# A helical minibinder against a Flavobacteriaceae DinB-like protein

The starting design was an 83-residue minibinder that laid its second and third helices against a DinB-like domain-containing protein from Flavobacteriaceae.

Starting binder: NPIADGFRALIASLRAAYASGPDRDQAREVLRVGFKQFLAIKKAAKYLLKHGKLSDGERESRRRQFNQLIEQARQALSKIALA

Target: MNTKLIDSLLNTLFKSKNLLIEINDSSYCCKEVGPYYSSVGSHIRHVLDFYKCIFNGLEKKYVNLVSRERDQRIENDCNCAISEIEAIADKLKALNDIDLNLLLNVEDDLGNGNITLQYTLAALLAQANGHAIHHYAIIGYILDRLDIEIEDENFGYNPTTPKNVLKNTKAS

Folding the sequences together gives this model.
Amino acid sequence: MNTKLIDSLLNTLFKSKNLLIEINDSSYCCKEVGPYYSSVGSHIRHVLDFYKCIFNGLEKKYVNLVSRERDQRIENDCNCAISEIEAIADKLKALNDIDLNLLLNVEDDLGNGNITLQYTLAALLAQANGHAIHHYAIIGYILDRLDIEIEDENFGYNPTTPKNVLKNTKAS
Amino acid sequence: NPIADGFRALIASLRAAYASGPDRDQAREVLRVGFKQFLAIKKAAKYLLKHGKLSDGERESRRRQFNQLIEQARQALSKIALA
């Protein structure tokens, strides 16, 4: 019913869990990489905050993407972030029993102040997925700059890119 | 071939770990160790394919074999991660 979308969201979300299992807190918190001087942890928190906004608004059918929970533990502790990823994954799995065409009013700020848009839940979840891929691309550059090697050689790439083959020599 | 044996041992270990029904803490530790082993074995495979004394036929045969084993290892890790 909802299985294709939810599995896609879980696959994307768990790329961050797998990353956090491989790296340590020092690498997670490092803010030395320009141009933004943001950490891997900051980007992971943004990914998770988007999902938390969605789930916090489901009962009222009103999602506020402008306000934030400022849980700094997510940015500073890989295990804390992994636990939050797992909690969000459980909530995503529960959506298999929900009508994803449910209409939500979504408050957002696209750069000129607050607006309210109408979304289906499915469309908002798809936006959360694209938002995660955006942050993963930035994390990929941070990891490369820090010379951190992880098992997922295509971290931050399009989720349709195959990862099950030995590749040609990459461009230097 | 020790590299292929390395992949097979990893796959068997991951499948056994999945079958045991690990809790979240157990699954995280299985994944942590598994990712390290997988990365190390993939590095050895890449080194052999690039620098090993293999004929062109042997090199291609090994590459296909390793890609099949890599896919199996990816699937085994994914089952634990998604559990």

All structures and outcomes here were computed, and none was confirmed by experiment.

In the middle of binder helix 2, Leu31, Arg32 and Phe35 gathered around target Ile21. Positive charges flanked them: binder Arg24 and Arg28 faced an acidic patch at target Glu86 and Asp90, while binder Lys42, Lys43 and Lys46 paired with Glu151, Glu149 and Glu153 in a target loop. Helix 3 covered Leu166 in the target's tail and, near its end, rested Leu82 against target Phe14.

## The charged flanks and the end of helix 3

The first mutant, Leu39→Trp/Lys46→Phe, was strongly disfavored by the calculation. Binder Leu39 had leaned on target Glu149, and Lys46 had formed a salt bridge with target Glu153 while touching Leu166. The mutant could not be placed reliably. Lost charge pairing or crowding by the rings could be responsible, but the two mutations were not tested separately.

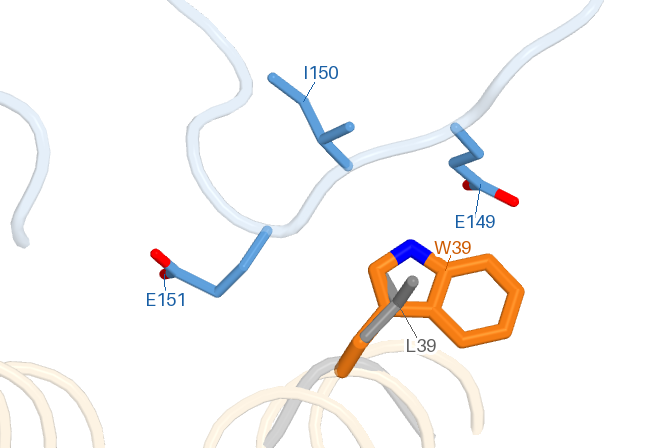
Leu39→Trp is shown near target Glu149, Ile150 and Glu151, with the old side chain gray, the new one orange and target residues blue. In every panel, a dashed line is a polar contact in that particular model; the text follows the consensus of the predictions, so the two can differ.

Arg74→Glu/Leu82→Tyr was predicted to be neutral and was not kept. The tyrosine preserved the contact with target Phe14 and added hydrogen bonds to target Asn11. Binder position 74 traded one like-charged neighbor, target Lys163, for another, Glu151, and binder Asn67 stopped packing against target Leu166. Gains and losses may have cancelled.

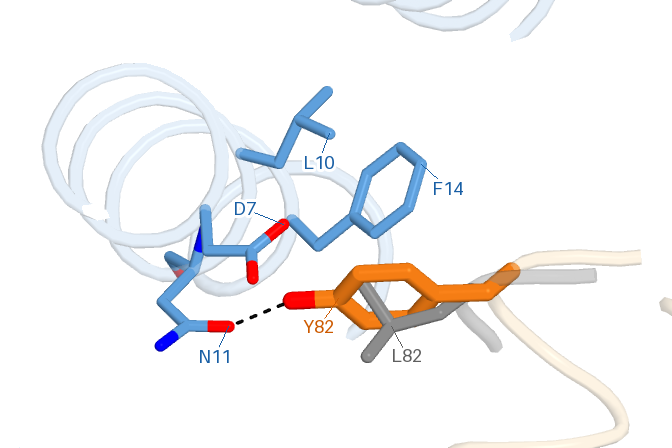
Leu82→Tyr is shown with target Asp7, Leu10, Asn11 and Phe14.

With Arg28→Thr/Lys46→His, predicted affinity fell sharply. Binder Arg28 had lain against target Ile82, hydrogen-bonded to Ser83 and paired with Glu86. No dependable complex emerged, plausibly because a short threonine and a mostly uncharged histidine would give up salt bridges on both flanks.

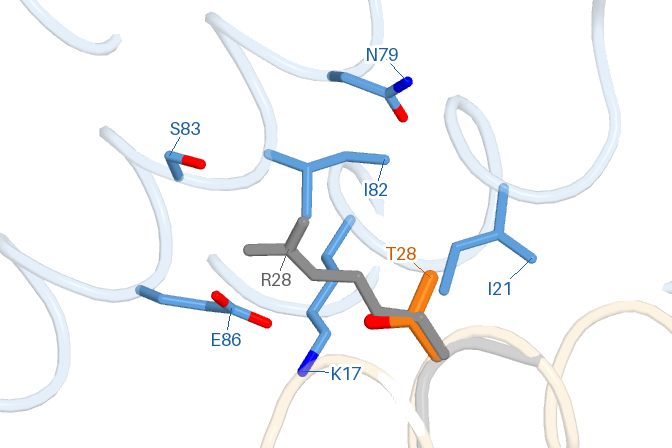
Arg28→Thr is shown near target Ile82, Ser83 and Glu86.

Ala81→Thr gave a better predicted binder and replaced the start as the working design. Near the end of helix 3, the alanine had grazed target Phe14, Lys17 and Asn18. The threonine made no consistent contact at this stage, so the contacts do not explain the gain.

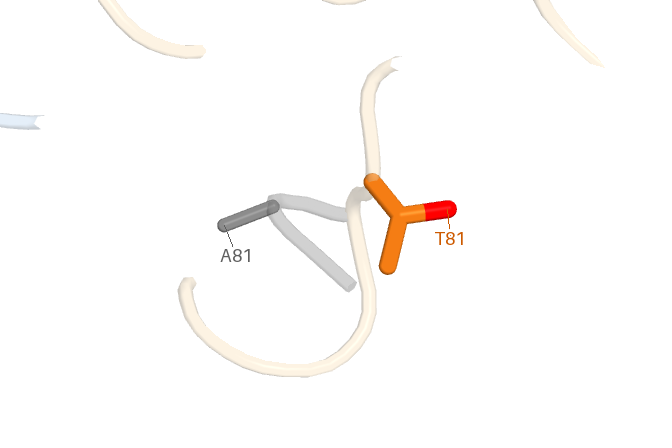
Ala81→Thr is shown with no target residue close enough to draw.

## The middle of helix 2

Computed binding went far down with Arg32→Tyr/His51→Ala. Binder Arg32 had rested on target Ile21, whereas His51 had no regular partner on the target. The mutant's placement was uncertain. A rigid ring may fit poorly where a flexible arginine lay, though an effect of the alanine cannot be excluded.

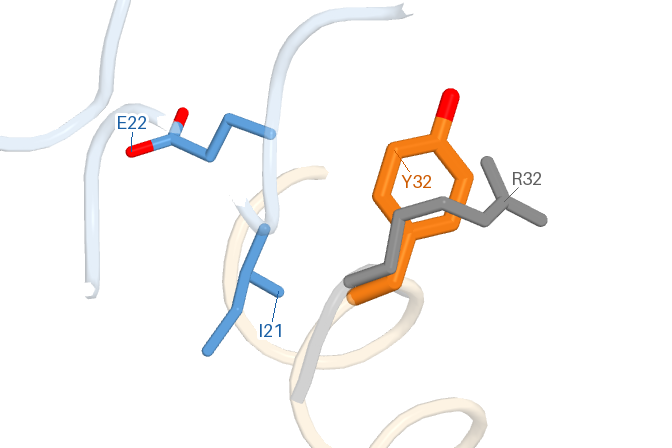
Arg32→Tyr is shown beside target Ile21 and Glu22.

Phe35→Tyr was predicted to be strongly deleterious. The phenylalanine had nestled among target Asn18, Ile21, Glu22 and Glu151, and adding just a hydroxyl left no trustworthy bound structure. The site may lack room for that group, or may bury it without a suitable hydrogen bond.

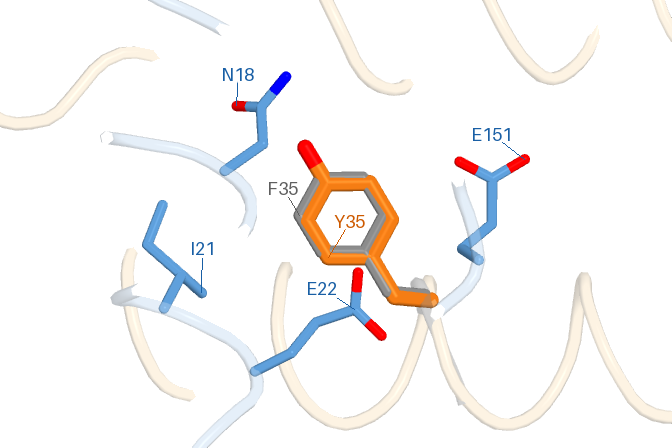
Phe35→Tyr is shown among target Asn18, Ile21, Glu22 and Glu151.

## The target's tail and acidic loop

Arg63→Phe/Leu82→Tyr made a much poorer predicted binder. On helix 3, Arg63 had run along target Leu166, Lys167 and Asn168, while Leu82 only brushed the target in this working design. The mutant had no well-defined position. Since Tyr82 had been tolerated earlier, suspicion falls on putting phenylalanine against this largely polar stretch.

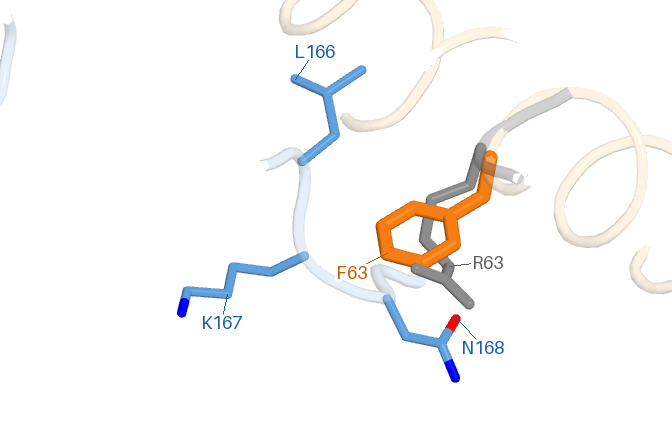
Arg63→Phe is shown alongside target Leu166, Lys167 and Asn168.

Arg59→Val was heavily disfavored. The arginine had reached from helix 3 to target Lys170 and Ala171, and without it the complex was not reliably modelled. Valine is probably too short to span that gap, and its branched side chain also suits helices less well.

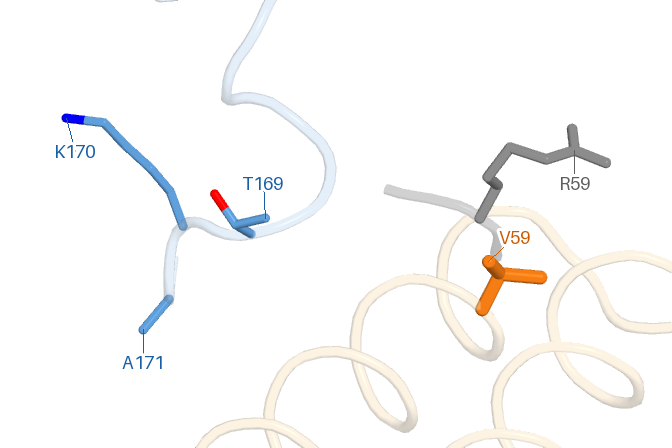
Arg59→Val is shown near target Thr169, Lys170 and Ala171.

For Arg24→Ile/Leu39→Tyr, predicted affinity fell steeply. Binder Arg24 had paired with target Glu86, and Leu39 had fitted against target Glu149, Ile150 and Glu151. No clear arrangement remained to inspect. Isoleucine cannot form a salt bridge, and tyrosine may crowd the loop, so either could have contributed.

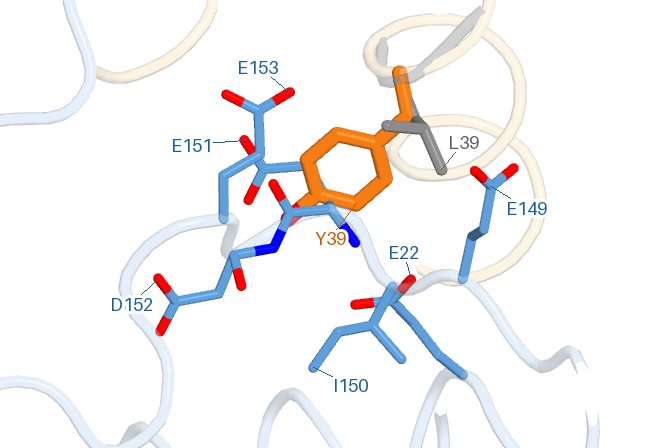
Leu39→Tyr is shown by target Glu22 and the loop from Glu149 to Glu153.

## The faces against target Glu151, Ile21 and Phe14

Phe38→Leu/Leu82→Tyr was favored by the calculation, and both mutations joined Thr81 in the working design. Binder Leu38 kept the phenylalanine's contact with target Glu151. Tyr82 replaced glancing contacts with packing against target Phe14 and hydrogen bonds to the side chain and backbone of Asn11. Binder Lys42 and Arg74 also gained salt bridges to target Glu153 and Glu151, respectively. Tyrosine's ring and hydroxyl seem suited to its partly polar site, but the credit belongs to the pair.

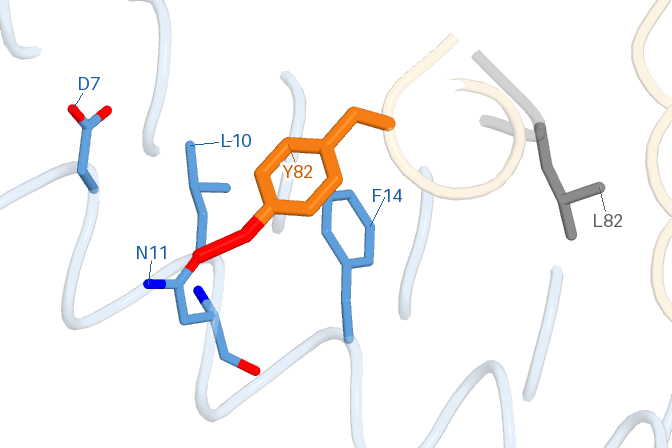
Leu82→Tyr is shown beside target Asp7, Leu10, Asn11 and Phe14.

Leu31→Val sent computed binding sharply down. Both side chains touched target Ile21, but in the mutant, binder Arg24 lost its salt bridge to target Asp90, and binder Arg28 switched its hydrogen bond from target Ser83 to Asn79. The shorter valine may have shifted how helix 2 sat, disturbing neighbors while keeping its own contact.

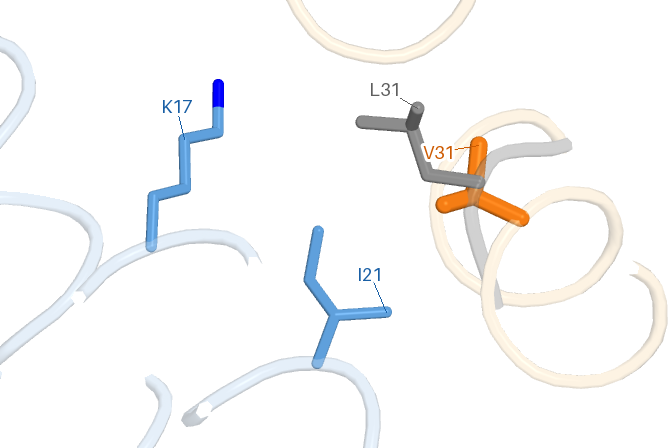
Leu31→Val is shown with target Lys17 and Ile21.

Arg63→Ser/Tyr82→Trp was a poorer predicted binder. Serine gave up the arginine's contact with target Lys167. Tryptophan still lay against target Phe14 but lacked the hydrogen bonds to Asn11, and binder Arg24 again lost target Asp90. Either mutation could account for the decline.

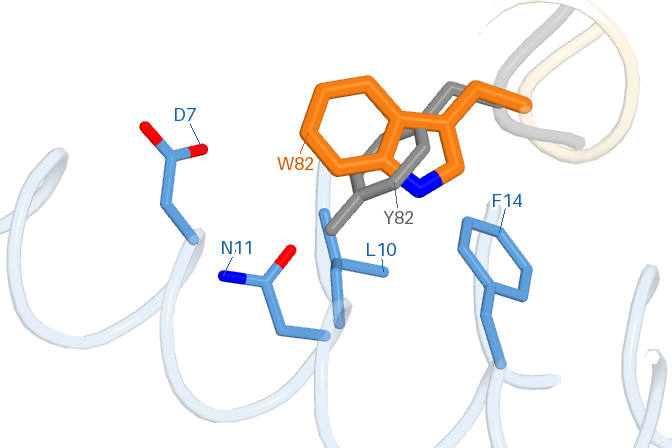
Tyr82→Trp is shown near target Leu10, Asn11 and Phe14.

Lys42→Glu was predicted to be severely deleterious. The lysine had bridged target Glu151 and Glu153 and hydrogen-bonded to the Glu151 backbone. The mutant found no convincing position, most likely because the acidic loop repelled the new negative charge.

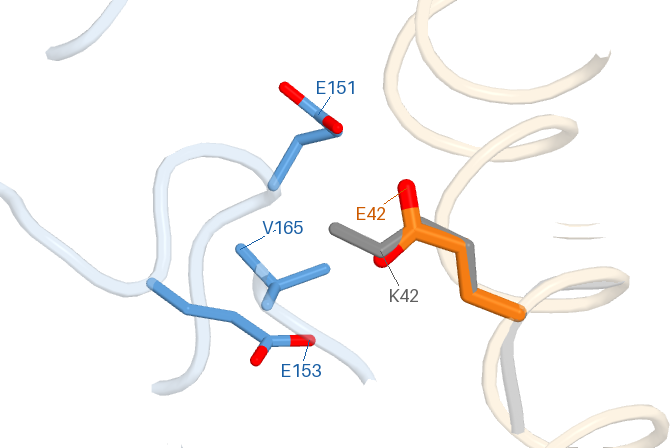
Lys42→Glu is shown with target Glu151, Glu153 and Val165.

With Phe35→Ile, predicted affinity fell. Isoleucine retained contacts with target Asn18, Glu22 and Glu151 but no longer reached Ile21. Contacts on helix 3 also shifted, with binder Thr81 losing target Lys17. Together with the tyrosine result at position 35, this suggests a site closely matched to phenylalanine.

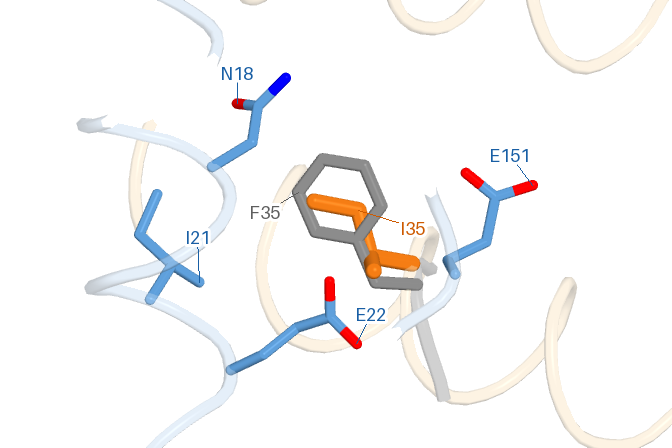
Phe35→Ile is shown among target Asn18, Ile21, Glu22 and Glu151.

## The rim and the binder's C-terminus

Tyr47→Arg/Ala83→Ile was strongly favored, and both mutations entered the working design. Neither residue at binder position 47 steadily touched the target, and the terminal Ile83 only skimmed target Lys93, where alanine had made no lasting contact. Elsewhere, binder Leu49 gained a backbone hydrogen bond to target Thr169, and binder Arg63 bonded to the backbone of target Leu166. The mutated residues' own contacts do not explain so large an effect, which may be indirect.

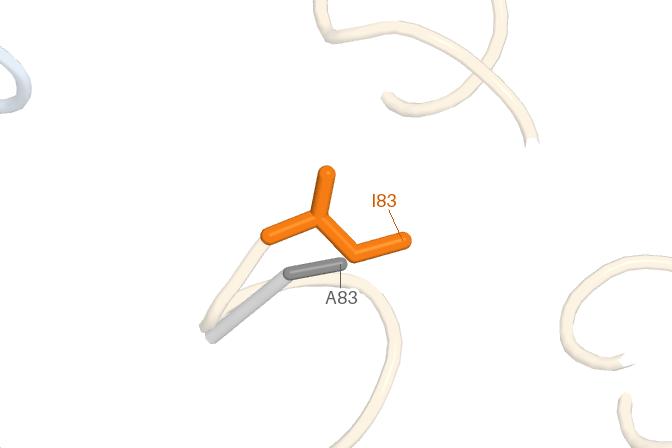
Ala83→Ile is shown with no target residue near enough to draw.

Tyr82→His left computed binding essentially unchanged, so tyrosine stayed. Histidine kept the packing against target Phe14 and a hydrogen bond to Asn11, though it lost Leu10 and the bond to the Asn11 backbone. A smaller polar ring apparently did much the same job.

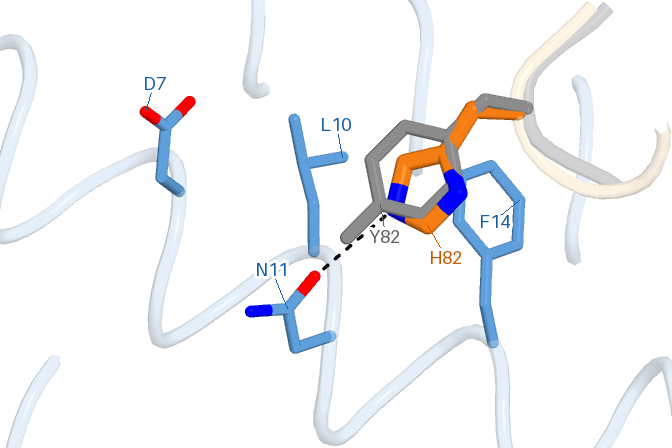
Tyr82→His is shown with target Asp7, Leu10, Asn11 and Phe14.

## The whole interface

The best design carried Phe38→Leu/Tyr47→Arg/Ala81→Thr/Leu82→Tyr/Ala83→Ile and was a far better predicted binder than the start. In its confidently modelled interface, binder Thr81 lay against target Phe14, Lys17 and Asn18 and hydrogen-bonded to the latter two.

Final binder: NPIADGFRALIASLRAAYASGPDRDQAREVLRVGFKQLLAIKKAAKRLLKHGKLSDGERESRRRQFNQLIEQARQALSKITYI

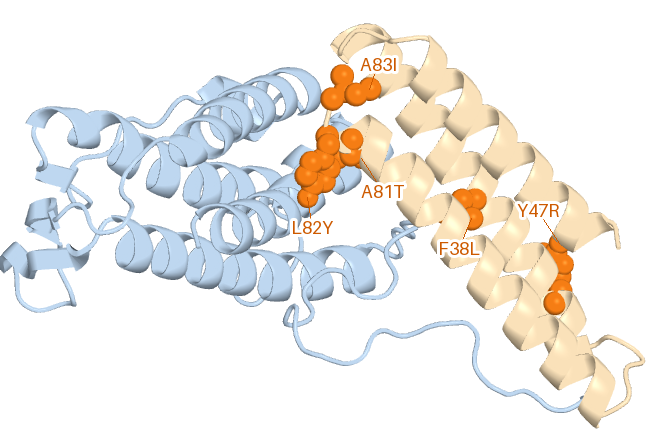
The final complex is shown with the target pale blue, the binder pale orange and side chains that differ from the start as orange spheres.

The predictions favor a closely fitted hydrophobic center, with binder Leu31 and Phe35 against target Ile21, flanked by long, positive side chains. Binder Lys42 at the acidic loop is the clearest case, while the support for Arg24, Arg28 and Lys46 comes from contacts and paired mutations. Along the target's tail, they favor keeping binder Arg59 and probably Arg63. At binder position 82, they favor a ring that can both lie on target Phe14 and hydrogen-bond to Asn11, as tyrosine and histidine did. Binder Thr81 and the Arg47/Ile83 pair were also preferred, for less evident reasons.

They disfavor a negative charge at binder position 42, valine at 31 or 59, and tyrosine or isoleucine at 35. Aromatic replacements at 32, 39, 46 and 63 also look risky, although each was tested only alongside another mutation.